Scientist: The target is a haloacid dehalogenase superfamily enzyme, subfamily IA, from Thermotogae.

Target sequence: MYDYVIWDFGGTLFDTYPAAAKVFQEVLEKYDVKASIDEILEKLKESTSKAASYFVNKYKLKNGFLEDFYRIENLLQPEKQPPFDNAKEICVKINRNGGSNFLFSHRSNYSMTKLLNYYNMLDLFSEIVSADSGFARKPDPQAIMYIIDKYGLERERVLTIGDREIDIEAGKRAGIATCLFNPDKDFVKTSADFVLTSLSQVPSVLQVCNRFSGCEGDD

Starting nanobody, numbered sequentially along the chain: QVQLQESGGGLVQAGGSLRLSCTTSGFTSSRIVGSWFRQAPGEEREFVGAINWRSGKTDYADSVKGRFTISRDNAKNTFYLQMNSLKTEDTAVYYCAAPEDTGRNILNPSTYDYWGQGTQVTVSS

Predicted starting complex, target first:
């Protein structure tokens, strides 16, 4: 049984990649570079900074590409980066059942709170760890350990959910259960304890017995 | 009814090559993910590699990357494991497997609903 969920933001709670890829493409076009959305998405799913470095090096772009990308991305209307289906409902359900939601993301606090406010989701999270919070980046478990310690969480009742293997590795290093969100439904190679293709499946994972939860076979 | 059958096992010297085949029946082409596992005596089944029949996408265990290659022949309903630069630690019973549903973790044997009988590969020094 898991009561506490540490969520990734982009690609997990919020479907941010489509709009981010389009902005990335627009910025590339300002540098006279044409690249497909599919190529851009592939690189963005590694990280925004790695994607920028790849295209800057490949096409020998002038300085300022990544700054231009973030400037334009920050101007996106929130409707362009909606939550995934069931994201809000699941976070509400976790809180109603006496659990808690936490965020751990490499995104800025501003970009996350802008979207969370627009969709009336900000109050669903007990703590938001952002790029601005000063913790080591995933797969380092520092931020997860901070959340566990600050809120007195039992590790065996904590689940982390993300869409990339670095999310899974961070959770494993923190000694908590791990869940990979795979909305594209392609096959995956992962060390995660659970794999989901829809957030509607999260309640079923939260009820799974593990050796540390002490749950009965009758529930 | 879905069935898988391995063939091509045998004895080979270290450094040699061997190709295994997995013949399938009862699958729809849109749902086939085919995987290879192996099991040495006294050990659990270990993931070797997988292929998505529709896309041709492949993935491998780190221990076999660069030495083993998975391919498919859709006309023959068969997928293959080409094993090169074989080592004595590659000695095992090799199984092919397939899941009922896609999107699941290819490393986990419990996600596979269909298994072959196995074929022995022995690599001598």
């Amino acid at each position: 049984m898991y009561d506490y969920v540490i969520w990734d933001f982009g690609g997990t709670l919020f479907d941010t990649y489509p709009a981010a890829a389009k902005v990335f493409q627009e910025v590339l076009e300002k540098y006279d570079v044409k690249a497909s959305i599919d190529e851009i998405l592939e690189k963005l799913k590694e990280s925004t900074s790695k994607a920028a470095s790849y295209f800057v090096n490949k096409y020998k772009l002038k300085n300022g590409f990544l700054e231009d990308f973030y400037r334009i991305e920050n101007l996106l209307q929130p409707e362009k980066q909606p939550p995934f289906d069931n994201a809000k409902e699941i976070c509400v359900k976790i809180n109603r059942n006496g659990g808690s939601n936490f965020l751990f993301s490499h995104r800025s606090n501003y970009s996350m709170t802008k979207l969370l406010n627009y969709y009336n989701m900000l109050d669903l999270f007990s703590e938001i760890v952002s790029a601005d919070s000063g913790f080591a980046r995933k797969p380092d478990p520092q931020a997860i350990m901070y959340i566990i310690d600050k809120y007195g969480l039992e590790r065996e009742r904590v689940l982390t959910i993300g869409d990339r293997e670095i999310d899974i590795e961070a959770g494993k290093r923190a000694g908590i259960a791990t869940c990979l969100f795979n909305p594209d439904k392609d096959f995956v190679k992962t060390s995660a304890d659970f794999v989901l293709t829809s957030l509607s499946q999260v309640p079923s994972v939260l009820q799974v017995c593990n050796r540390f939860s002490g749950c009965e076979g009758d529930d | 009814q879905v069935q898988l059958q391995e063939s091509g096992g045998g004895l080979v010297q270290a450094g040699g090559s061997l190709r295994l085949s997995c013949t399938t029946s009862g699958f729809t082409s849109s749902r086939i993910v085919g995987s290879w596992f192996r099991q040495a005596p006294g050990e659990e089944r270990e993931f070797v590699g997988a292929i998505n029949w529709r896309s041709g996408k492949t993935d491998y265990a780190d221990s076999v990357k660069g030495r083993f290659t998975i391919s498919r022949d859709n006309a023959k309903n068969t997928f293959y494991l080409q094993m090169n630069s074989l080592k004595t630690e590659d000695t095992a019973v090799y199984y092919c497997a397939a899941p009922e549903d896609t999107g699941r973790n290819i490393l986990n044997p419990s996600t596979y609903d269909y298994w072959g009988q196995g074929t022995q590969v022995t690599v001598s020094s």

Colleague: All structures and binding changes here are computed predictions, not measurements.

Scientist: Round 1 makes two replacements in the binder, K57R in CDR2 and N105Q in CDR3. What happens?

Colleague: The pair is predicted to be neutral, so the starting design remains the parent, the best so far. That parent has no reliable placement on the target. In the variant, Arg57 forms a salt bridge with target Asp186, rests against target Phe187 and hydrogen-bonds to its backbone, while Gln105 bonds to the backbone of target Thr190. These plausible contacts don't explain the lack of gain.

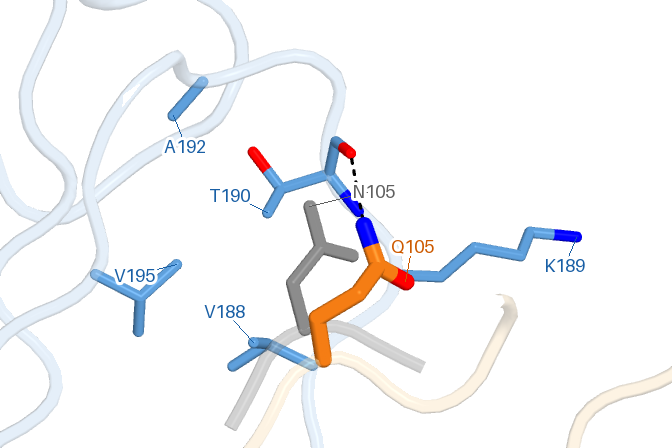
N105Q near target Val188, Lys189, Thr190 and Val195, with the old side chain gray, the new one orange and target residues blue. Throughout, dashed lines are the polar contacts of just the one model drawn; the text follows the consensus of the predictions, so the two can differ.

Scientist: What about G103T, in CDR3, for round 2?

Colleague: It is predicted to be deleterious and is dropped. Threonine puts a branched side chain where glycine allowed a flexible backbone, but neither design is placed reliably enough to show a cause.

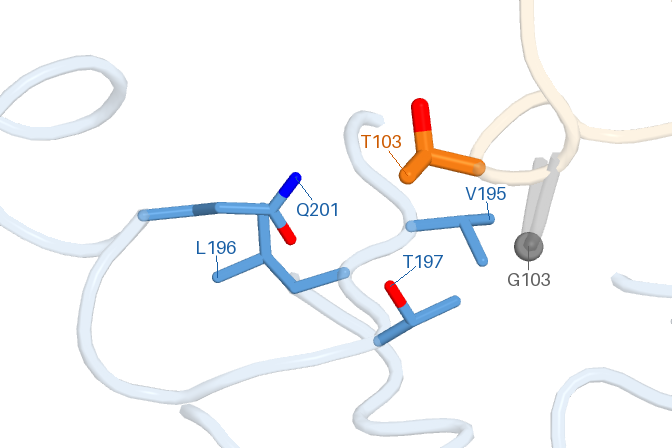
G103T, with the old binder laid onto the new pose, near target Val195, Leu196, Thr197 and Gln201.

Scientist: And G103N in round 3?

Colleague: Also deleterious in the prediction, again with no dependable contacts to read. Asparagine tolerates some of glycine's unusual backbone angles, so the trouble may be having a side chain here at all.

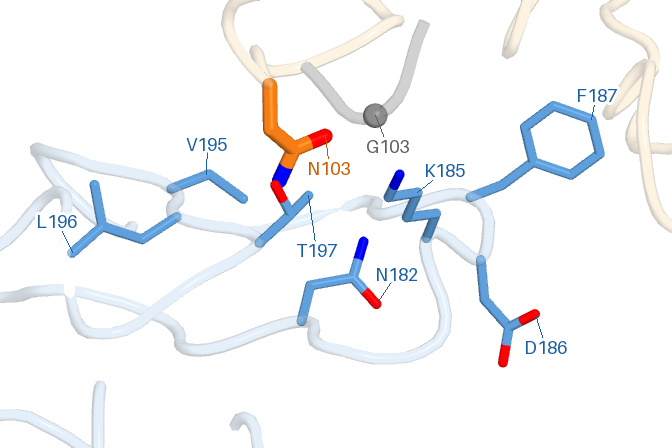
G103N with target residues including Asn182, Lys185, Asp186 and Phe187.

Scientist: Round 4 tries L107Y, farther along CDR3.

Colleague: The predicted effect is deleterious, so leucine stays. Tyrosine is larger and more polar, but with both poses uncertain, contacts offer no explanation.

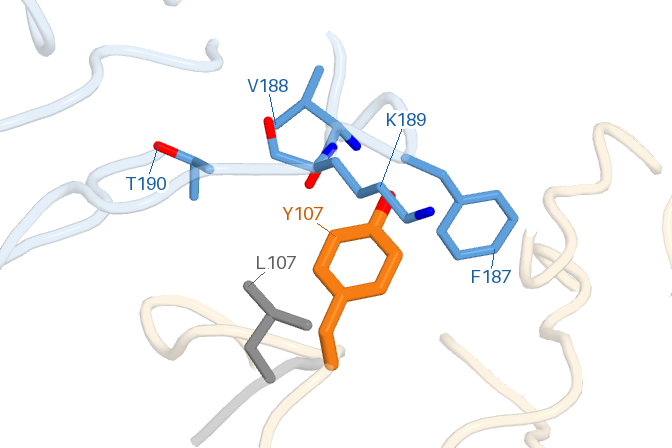
L107Y with target Phe187, Val188, Lys189 and Thr190.

Scientist: Round 5 combines V33W in CDR1 with I106E in CDR3.

Colleague: Together they are predicted to be deleterious, and neither is kept. One adds bulk and the other turns a hydrophobic side chain into a charged one. Without a trustworthy pose, either could be responsible.

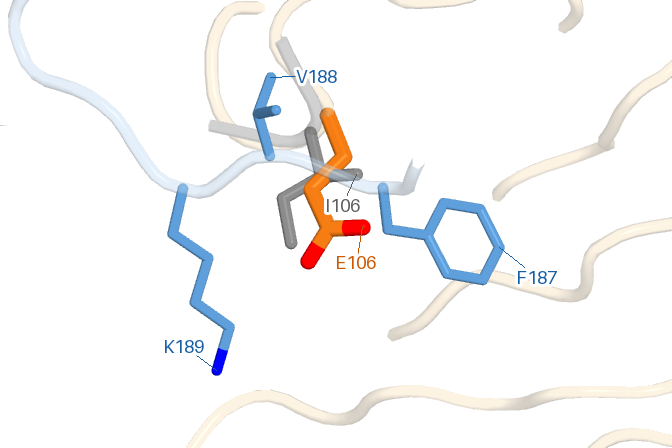
I106E with target Phe187, Val188 and Lys189.

Scientist: How does N52S, in CDR2, fare in round 6?

Colleague: It is predicted to be beneficial, and this design becomes the parent. The binder now has a defined pose, in which Ser52 hydrogen-bonds to target Asp186 and lies against target Phe187. A short hydroxyl side chain probably reaches the carboxylate without crowding the neighboring ring.

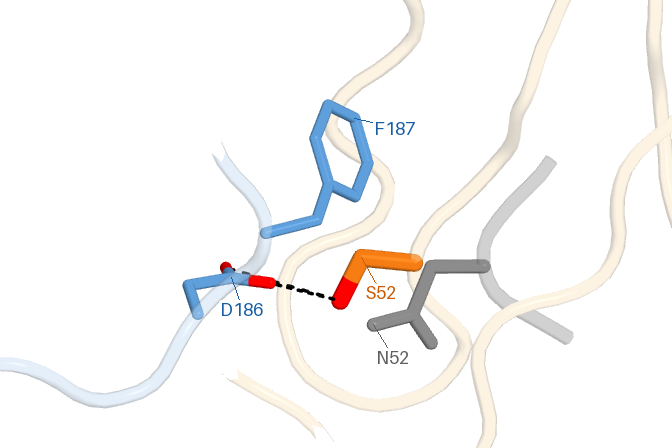
N52S with target Asp186 and Phe187.

Scientist: Round 7 makes D59L, also in CDR2.

Colleague: The prediction is strongly deleterious. The parent's Asp59 touches target Phe187 and Lys189 and forms a salt bridge with that lysine. With leucine, the binder has no reliable placement. Leucine is similar in size but uncharged, which suggests that the charge pairing matters.

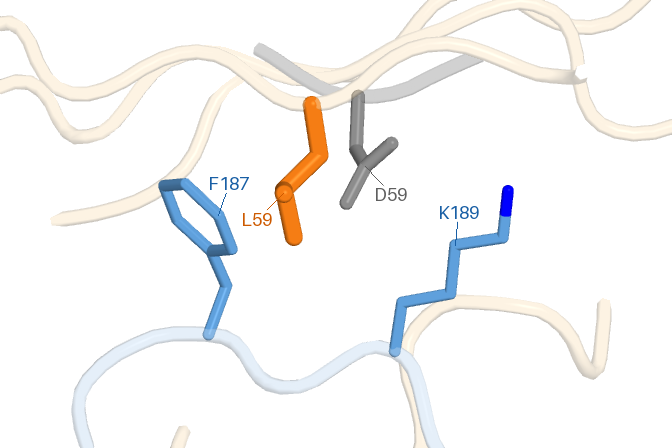
D59L with target Phe187 and Lys189.

Scientist: What do S52N and G103Y do in round 8?

Colleague: They are predicted to be strongly deleterious. In the parent, Ser52 bonds to target Asp186, and the Gly103 backbone bonds to target Asn182 and the backbone of Lys185. The variant's pose is uncertain. Undoing the serine replacement probably contributes, but its share can't be separated from the tyrosine's.

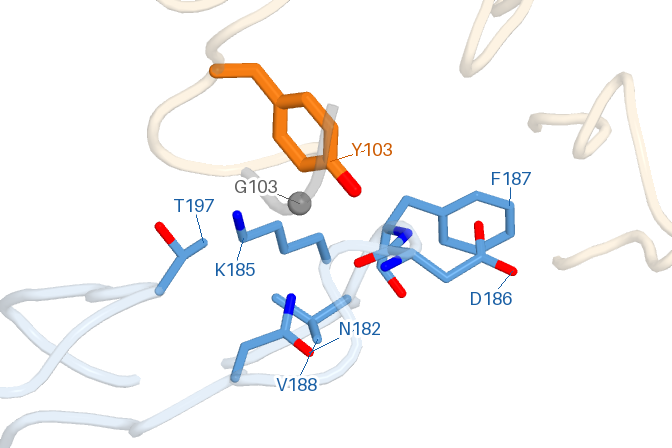
G103Y, with the variant laid onto the earlier design's pose, near target Asn182, Lys185, Asp186 and Phe187.

Scientist: Round 9 changes the same positions, with S52K and G103L.

Colleague: This pair also comes out as strongly deleterious in the prediction. No dependable pose remains to show the hydrogen bonds that Ser52 and Gly103 made in the parent. Both small residues become larger, so crowding at either is plausible.

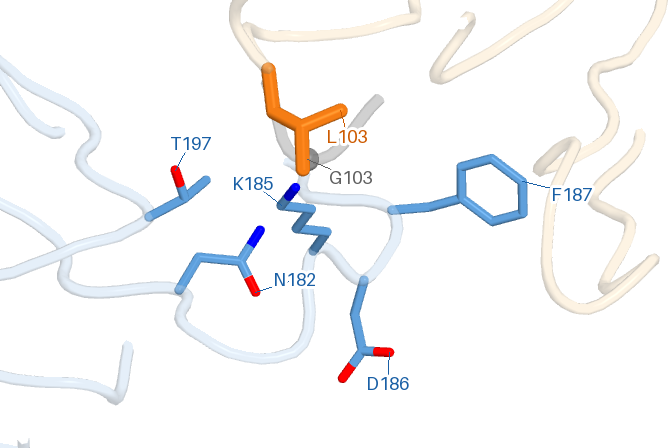
G103L with target Asn182, Lys185, Asp186, Phe187 and Thr197.

Scientist: And R54Y, in CDR2, for round 10?

Colleague: It is predicted to be neutral, so the parent still carries only N52S. Binder Arg54 hydrogen-bonds to the backbone of target Asp184, whereas Tyr54 only grazes target Asp186. Binder Arg31 picks up a bond to that same Asp184 backbone, which may compensate.

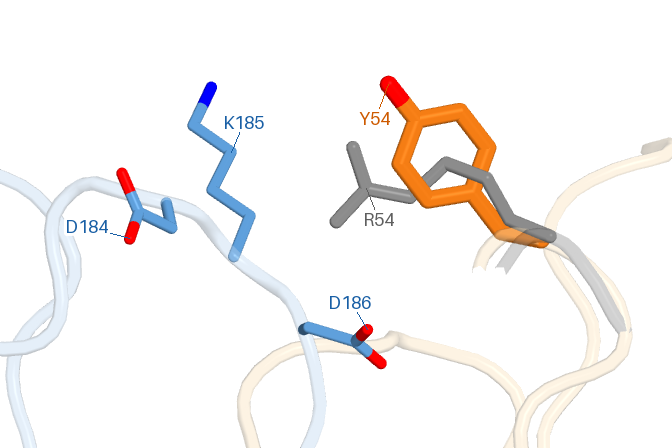
R54Y with target Asp184, Lys185 and Asp186.

Scientist: Round 11 pairs P99A and R104I, both in CDR3.

Colleague: They are predicted to be strongly beneficial, and both join the parent. Binder position 99 has no lasting target contact before or after, and Ile104 keeps the backbone-to-backbone hydrogen bond that Arg104 made with target Val188. The gains lie nearby: binder Thr102 adds a backbone-to-backbone bond with target Phe187, and binder Asn105 settles against target Val195. Removing proline's constraint, or adding isoleucine's preference for an extended backbone, may help CDR3 align with the target loop. Neither replacement can take the credit alone.

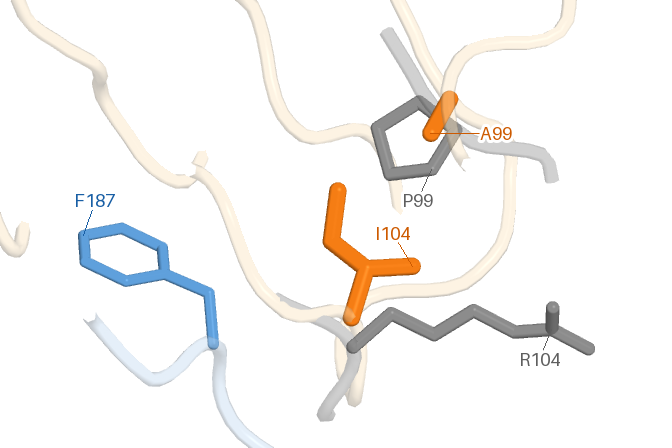
R104I and P99A with target Phe187.

Scientist: Round 12 brings S52K together with L107S.

Colleague: The predicted result is strongly deleterious. Binder Lys52 still touches target Phe187, but trades serine's bond to target Asp186 for one to the Lys185 backbone. Binder Ser107 touches target Lys189 as leucine did, and binder Phe47 gains a contact there. However, three other hydrogen bonds vanish: binder Ser55 to target Asp186, binder Lys57 to the target Phe187 backbone, and binder Thr102 to the target Lys185 backbone. The long lysine may disturb this network, though L107S could contribute.

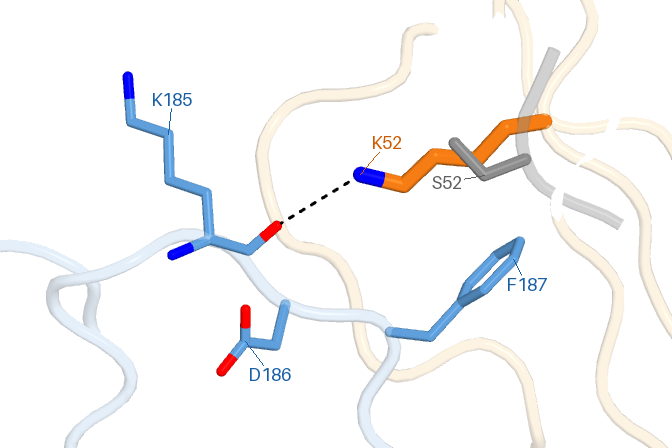
S52K with target Lys185, Asp186 and Phe187.

Scientist: What does T58L, in CDR2, do in round 13?

Colleague: It is predicted to be neutral and isn't carried forward. Threonine and leucine both merely brush target Phe187, so the added hydrophobic surface probably has little to cover.

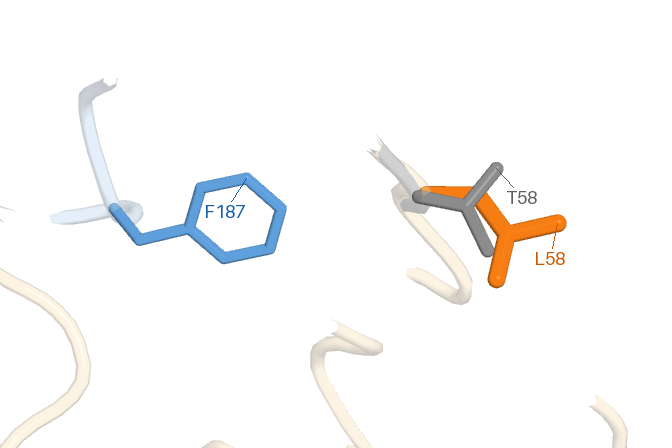
T58L with target Phe187.

Scientist: Round 14 changes its neighbor, with D59F.

Colleague: Strongly deleterious, according to the prediction. Phenylalanine cannot reproduce the salt bridge from binder Asp59 to target Lys189, and the pose becomes unreliable. As with leucine, a hydrophobic group near target Phe187 seems a poor substitute for the charge.

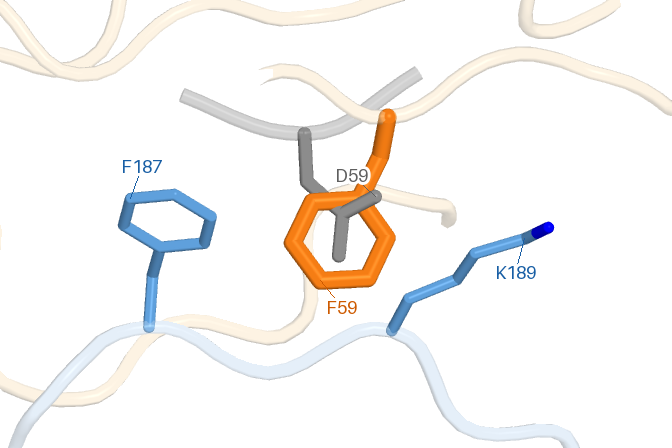
D59F with target Phe187 and Lys189.

Scientist: How about K57M with N105H in round 15?

Colleague: That combination is predicted to be strongly deleterious. The parent's Lys57 lies against target Phe187 and bonds to its backbone, while its Asn105 bonds to the target Thr190 backbone and touches Thr190 and Val195. The variant has no dependable placement. Methionine lacks a side-chain hydrogen-bond donor, and histidine differs in shape from an amide. Round 1 kept both a donor and an amide and was neutral, so that chemistry may matter, although the parent differed and neither position is isolated.

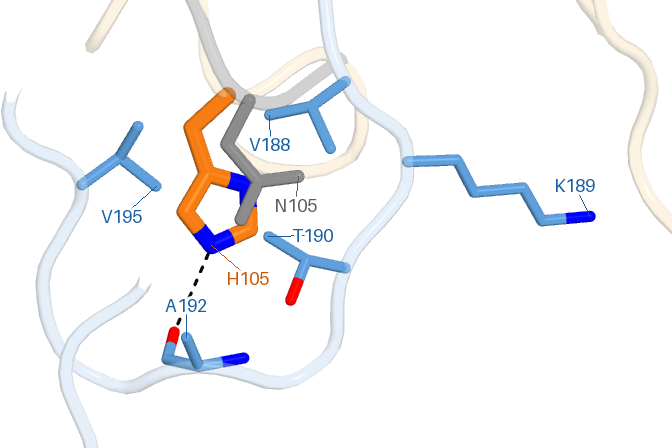
N105H with target Val188, Lys189, Thr190, Ala192 and Val195.

Scientist: Round 16 tries G103Y by itself.

Colleague: It is predicted to be deleterious, so glycine stays. Binder Tyr103 leans on target Lys185, but glycine's backbone bond to target Asn182 is gone, and binder Asn105 loses its packing against target Thr190 and Val195. Along with the threonine and asparagine results, this suggests that the loop needs glycine's small size or flexibility.

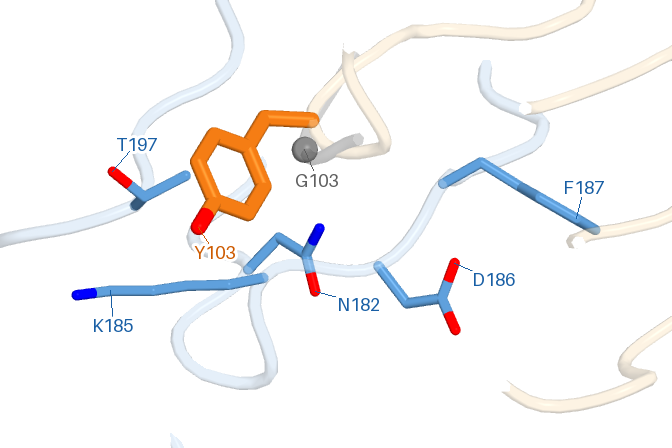
G103Y with target Asn182, Lys185, Asp186, Phe187 and Thr197.

Scientist: Which design is best overall?

Colleague: The one from round 11, carrying N52S, P99A and R104I. Together these are predicted to be strongly beneficial relative to the start, with moderate confidence in the modelled interface.

Final sequence: QVQLQESGGGLVQAGGSLRLSCTTSGFTSSRIVGSWFRQAPGEEREFVGAISWRSGKTDYADSVKGRFTISRDNAKNTFYLQMNSLKTEDTAVYYCAAAEDTGINILNPSTYDYWGQGTQVTVSS

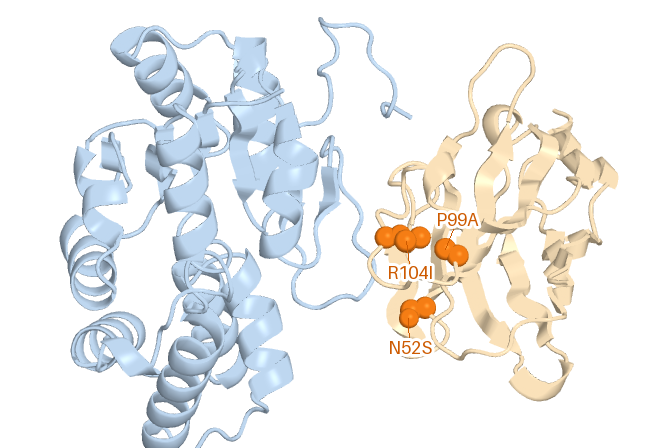
The whole final complex, with the target pale blue, the binder pale orange and side chains that differ from the start as orange spheres.

Scientist: So what does this target want from a binder?

Colleague: The predictions favor gripping the target loop from Asn182 to Thr190, especially Asp186, Phe187 and Lys189. In the binder's CDR2, that means small hydroxyl side chains at 52 and 55 for the aspartate, probably a long hydrogen-bond donor at 57, and a negative charge at 59 for the lysine. Binder Val33 and Ile106 supply hydrophobic contact with target Phe187, as binder Ile106 and Leu107 do with target Lys189.

In CDR3, they favor backbone pairing through binder Thr102, Ile104 and Ile106, with glycine at 103, Ala99 and Ile104 taken together, and probably an amide at 105. Binder positions 54 and 58 tolerate the replacements tried, without gain. The predictions argue against hydrophobic residues at 59, side chains at 103, and probably anything much larger than serine at 52.